# Minibinder design against a Pseudomonas DUF416 family protein

The target is a DUF416 family protein from Pseudomonas.

Target sequence: MPRAQAGLFCLLAAERLVPVYRAFSEKYRSGTDVNAEVLELLFQQVGRWHGLPLQALHQRLYEAIPDTQDFSDELADQAQCAVIGTCYCIEYLLSGEPDKARWAVGKVLEAIDVLDEPLEQEIAHELAWCSRLLELLECREQDDPRSIARLRWDNQQHCVPVVASNGQ

Starting binder sequence: RRRYLSPEELHRSAAYQEISRRLRRRLLSVDPDFARFFRVFPRFFGLDPSFEFYGVSFEELLR

Folding the sequences together gives this model.
């Protein structure tokens, strides 16, 4: 099981895509927001993920990944990034393999790449926020619920914008 | 547009290579805060700086 701070960083990256999947789920009436539901459970168990059915949670997310061939808009592309990013977070928790953390951040960048202009500004903002989080997490234990809630509140101010869709 | 593929499969797909080139240009064009990310991220996660992601090497940017 990887360090609590490293797992938390990955969860925060996936959380920045929660509004994307929520918008997709609402537009296509795809039922429960499974992405947010799984992420919330993972945030509640920071430092205690070994007690969760991580493979089963991963399977639920995997089955919810939008197949972008079924949809005609870019929101589906962003939503796919969101759910795959959360899958990578769980894979990181299961394996401790640093590549999984790298891939989770990659999905955030791919969701930004879906946006029109200004993409460089949005990419810079994401990378600056990631750097701030990494430096903060290197120096602090983040295992008490109040500290985690504060960090999530700050993180939510840096969510990836939902792509605008003409004629939605 | 895109199917769920592993990062390695994505890197080999012709359709995704354009996305990777675009991300590479954007990542390389970002200000000094981008360089900061590529110093701290591999240090934090214990990543080998020599590998590539979307055509960008973390090691390449740390030089």

All structures and outcomes here are computed, not measured: each complex is predicted and then assessed at its binding interface.

## Y4K, I19Q and V40A

With Y4K, I19Q and V40A, the binder is predicted to bind better than the starting design. K4 gives up the tyrosine's packing against target I65 and I84 but hydrogen-bonds to the backbone of target E63 and I65. In helix 2, where I19 has no steady contact, Q19 hydrogen-bonds to target D113 and the E110 backbone. A40 keeps target L134 and loses E135. The new polar contacts may explain the gain, and all three mutations carry forward.

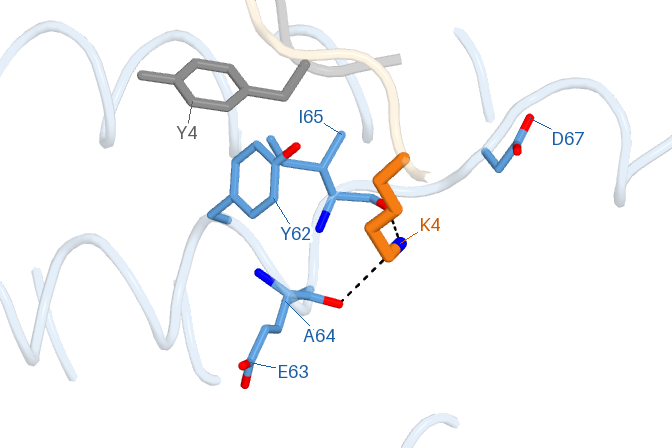
Y4K near target Y62, E63, I65 and D67, with the old binder overlaid on the new pose, the old side chain gray, the new one orange and target residues blue. These views use one predicted model apiece and draw its polar contacts as dashes; a bond that most other predictions lack is treated as absent in the text.

## S6I, L23R and Y54N

Combining S6I, L23R and Y54N gives a far poorer predicted binder than the best design so far. Binder L23 lies against target L109 and E110, while Y54 covers target G106 and hydrogen-bonds to E110. Their replacements only graze the target, and the pose shifts. Position 6 has little contact either way, so lost packing at 23 and 54 is the likelier cause. The mutations are dropped.

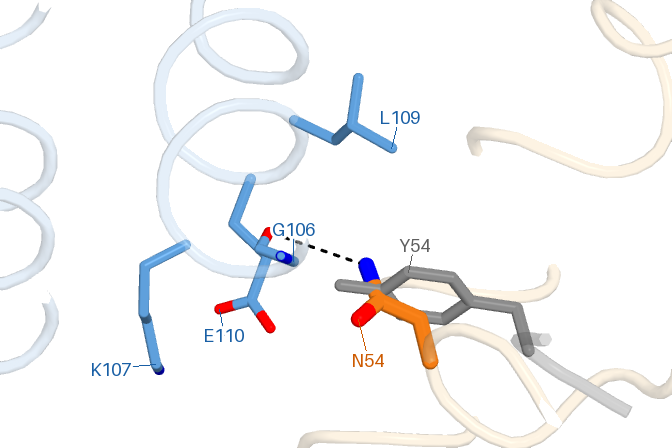
Y54N beside target G106, K107, L109 and E110.

## E8T

E8T leaves predicted binding about the same and is not kept. In helix 1, the glutamate only brushes target W103, and threonine similarly skims K100 and W103, suggesting that this charge contributes little.

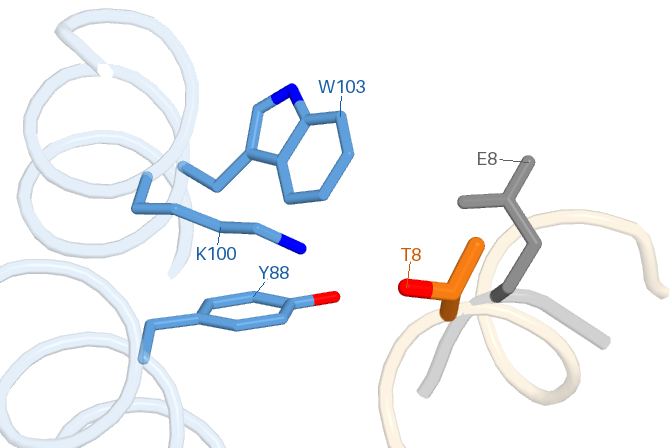
E8T with target Y88, K100 and W103.

## R2P, R22K and E52G

The variant with R2P, R22K and E52G comes out behind in the prediction and is discarded. P2 loses a hydrogen bond to target Q69, and K22 loses the salt bridge to target D113, although G52 gains a backbone hydrogen bond to target R102. Lysine preserves the charge at 22 but may lack the reach and hydrogen-bonding geometry of arginine.

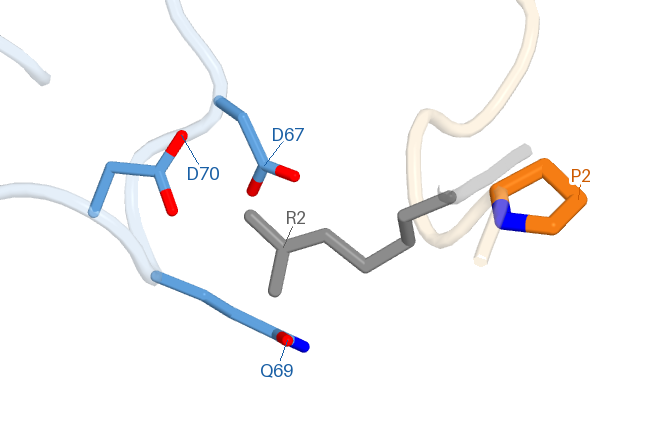
R2P near target D67, Q69 and D70.

## L5I, R43K and F44R

L5I, R43K and F44R together are predicted to impair binding severely. The variant cannot be placed reliably on the target, so its contacts are unknown. In the best design so far, L5 is peripheral, R43 pairs with target E138, and F44 nestles among target Q5, A6, L134, L137 and E138. A charge in that largely nonpolar site is a plausible cause. None of the mutations is kept.

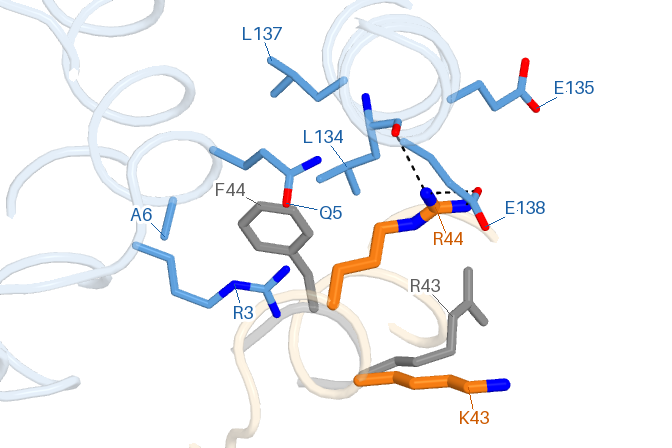
F44R and R43K with target R3, Q5, A6, L134, L137 and E138.

## K4L, P7Y and F53Y

With K4L, P7Y and F53Y, the prediction is about level. L4 loses the hydrogen bonds to target Y62, E63 and I65. Both tyrosines preserve the earlier packing and add hydrogen bonds, Y7 to target E91 and Y53 to the backbone of target R102 and G106. Gains and losses may cancel, and the best design so far stays unchanged.

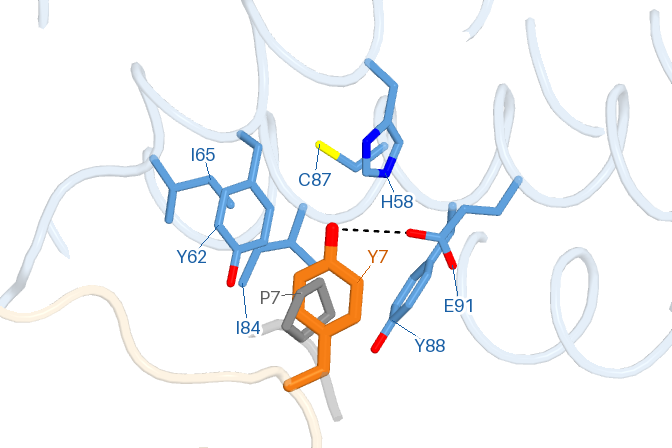
P7Y among target Y62, I84, Y88 and E91.

## R22Y and L27Y

The R22Y and L27Y variant is predicted to bind far worse and is set aside. In helix 2, Y22 rests on target L119 instead of pairing with D113, and binder R26 also loses its salt bridge to that aspartate. Y27 leaves target L127 for I123 and the E120 backbone. The new aromatic contacts apparently cannot replace charge pairing on this acidic patch.

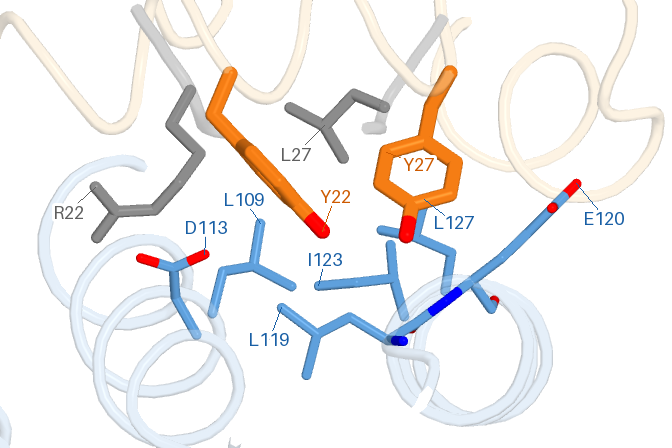
L27Y and R22Y with target D113, L119, E120, I123 and L127.

## Q19M, L23V and D33A

Q19M, L23V and D33A make little difference to predicted binding and are not adopted. M19 still touches target E110 but lacks the glutamine's hydrogen bonds. V23 exchanges target L109 for D113, and A33 adds target L127 to its contact with A124. The adjusted packing may offset the lost polar contacts.

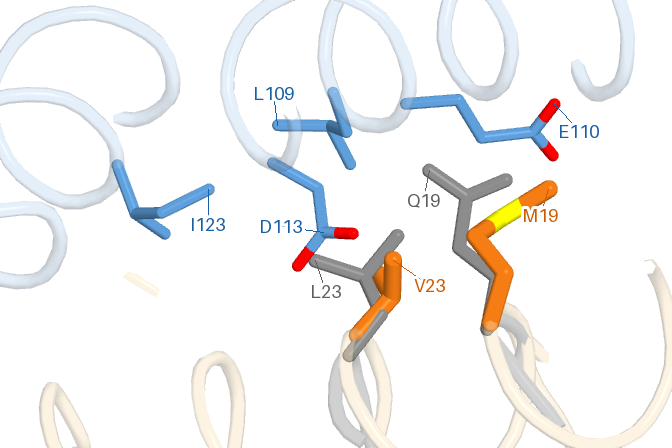
L23V and Q19M near target L109, E110, D113 and I123.

## S6N, P7L and F37Q

Together, S6N, P7L and F37Q are predicted to weaken binding. In helix 3, F37 fits against target V105, L127, C130 and L134, whereas glutamine retains only the backbone hydrogen bond to target S131. L7 loses target Y88, and position 6 stays marginal. Removing the ring from a hydrophobic patch seems the main cost, and the variant is dropped.

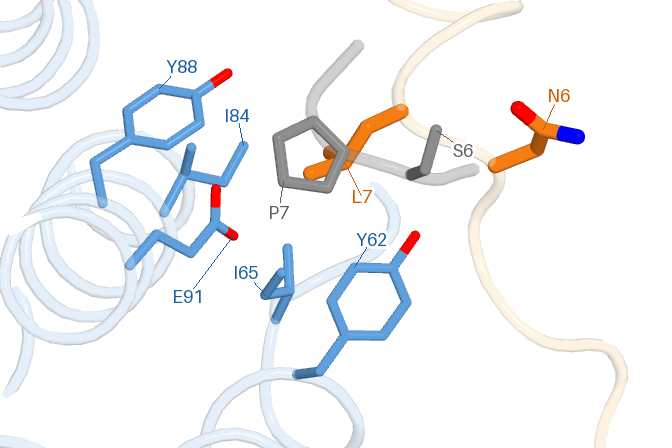
P7L and S6N with target Y62, I65, I84 and Y88.

## F51Y

F51Y alone is predicted to improve binding and joins the best design so far. Either ring lies against target R102, so the local contacts do not explain the gain, though a hydroxyl may suit this polar neighborhood. Elsewhere, binder F45 picks up target A6 and C10, while binder A40, F41 and R43 lose some packing.

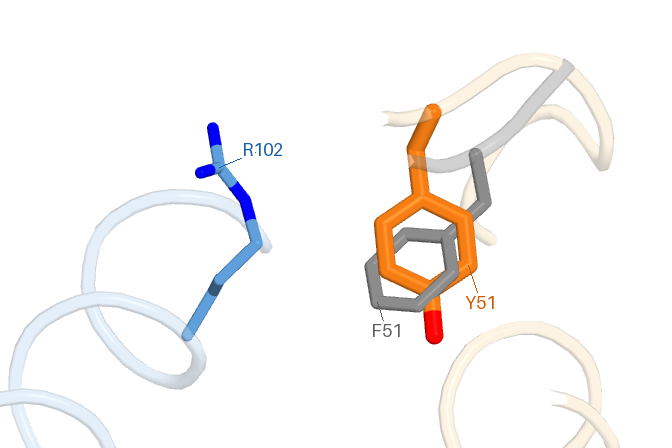
F51Y beside target R102.

## P7L, H11E and F44V

The variant carrying P7L, H11E and F44V is a poorer predicted binder and is not retained. V44 keeps target A6, L134 and E138 but loses Q5, L137 and the hydrogen bond to R3, suggesting that valine underfills the site. L7 also loses target Y62, and position 11 switches its hydrogen bond from target K107 to Y88, so the cost may be shared.

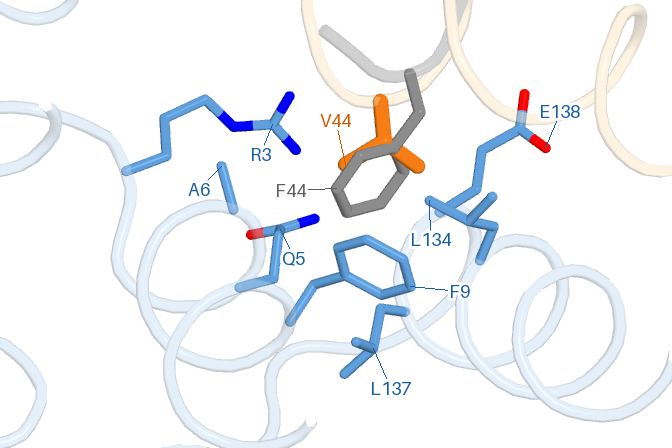
F44V among target R3, Q5, A6, L134, L137 and E138.

## R22K and V30M

Pairing R22K with V30M puts the design far behind in the prediction. Lysine again fails to keep the salt bridge to target D113. In the loop after helix 2, V30 sits against target E120 and A124, while the longer methionine only grazes L127. Either loss could matter, and neither mutation is kept.

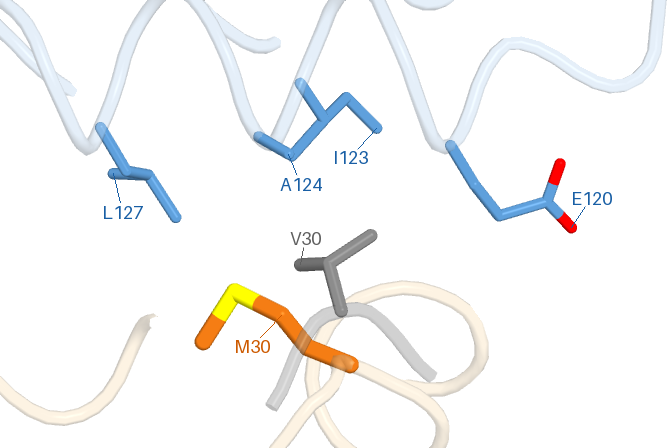
V30M near target E120, I123, A124 and L127.

## P7L, L23V and P42L

P7L, L23V and P42L are predicted to strengthen binding, and all carry forward. L7 contacts target I84 and Y88 in place of Y62 and I84, while nearby binder R2 gains a salt bridge to target D67. V23 keeps target L109 and E110 and adds D113. Position 42 has no steady contact before or after, though replacing proline may stabilize helix 3. Since P7L and L23V also occur in variants that bring no gain, the credit belongs to the combination.

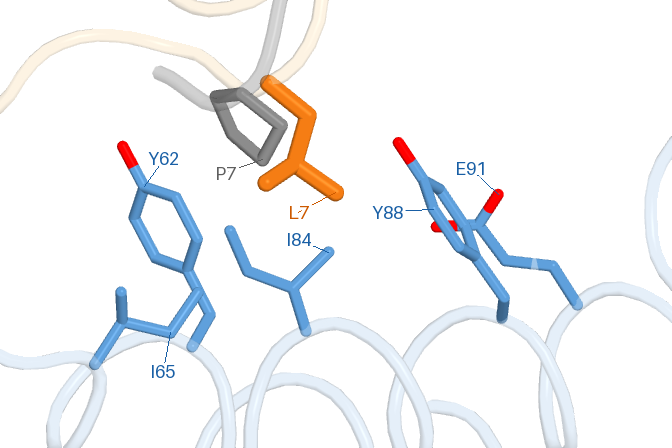
P7L with target Y62, I65, I84 and Y88.

## Q19R and R36E

The Q19R and R36E variant is predicted to bind about as well as the best design so far, which stands. R19 trades hydrogen bonds to target E110 and D113 for a salt bridge to D77. Reversing the charge at binder position 36 removes the salt bridge to target E135. These changes may roughly balance.

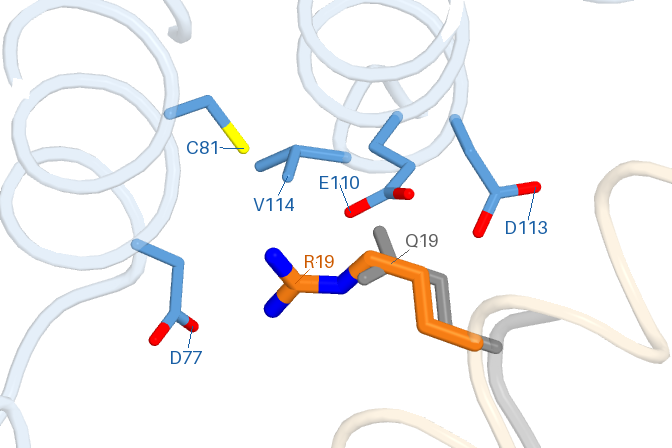
Q19R near target D77, E110 and D113.

## H11R and Y16G

With H11R and Y16G, the design comes out ahead in the prediction, and both mutations are kept. R11 preserves the hydrogen bond to target Y88 and shifts its packing to W103, whose aromatic ring can favor a nearby cation. G16 gives up the tyrosine's packing and hydrogen bond with target E110. The contacts point to R11 as the likelier benefit, but neither mutation is tested alone.

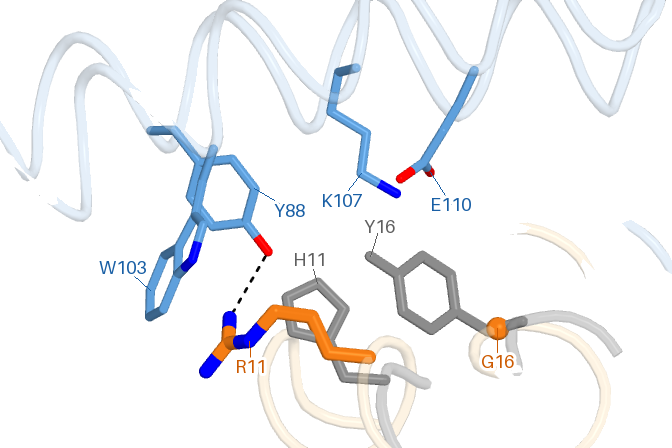
H11R and Y16G with target Y88, W103, K107 and E110.

## F41I, R43P and Y54L

F41I, R43P and Y54L yield a much poorer predicted binder and are discarded. I41 touches target L134 instead of F9, A101 and R102. P43 loses the salt bridge to target E138 and may distort helix 3. L54 makes only glancing contact and lacks the tyrosine's hydrogen bonds to target G106 and E110. Any of these losses could contribute.

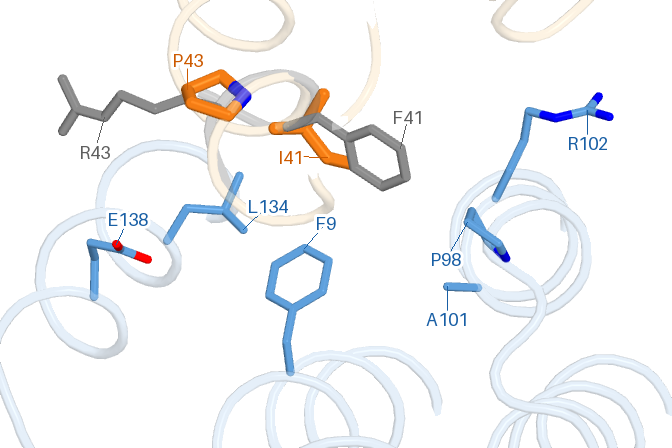
F41I and R43P with target F9, A101, R102, L134 and E138.

## The final design and what the predictions favor

The best design overall carries Y4K, P7L, H11R, Y16G, I19Q, L23V, V40A, P42L and F51Y. It is predicted to bind far better than the starting design, with a confidently modelled interface.

Final binder sequence: RRRKLSLEELRRSAAGQEQSRRVRRRLLSVDPDFARFFRAFLRFFGLDPSYEFYGVSFEELLR

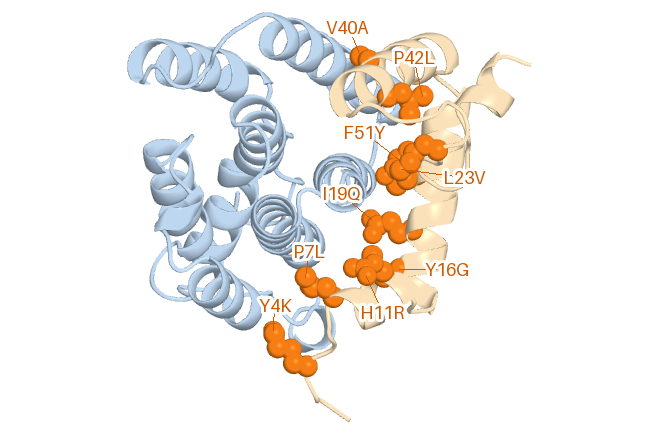
The final complex, with the target pale blue, the binder pale orange and side chains that differ from the start as orange spheres.

The predictions favor large aromatic side chains along binder helix 3. F37 covers target L127, C130 and L134, F41 and F45 meet target F9 and A101, and F44 fills the site by target A6 and L137. Beside them, binder R43 pairs with target E138. On helix 2, they favor arginines at 22 and 26 facing the acidic patch of target D113 and E120, with aliphatic residues at 23, 27 and the adjoining loop position 30.

In the binder's C-terminal loop, tyrosine is favored at 54, against target G106 and E110, and at 51, which in the final model hydrogen-bonds to target D99 and R102. F51Y is the only gain traced to a single mutation. Near the N-terminus, binder L7 and R11 engage target I84, Y88 and W103, while binder positions 4, 8 and 19 appear more tolerant of change.

The predictions argue against replacing R22, even with lysine, removing the rings at 37, 41, 44 or 54, changing R43, or placing bulkier residues at 23, 27 or 30. Each of these cautions is inferred from variants with several mutations.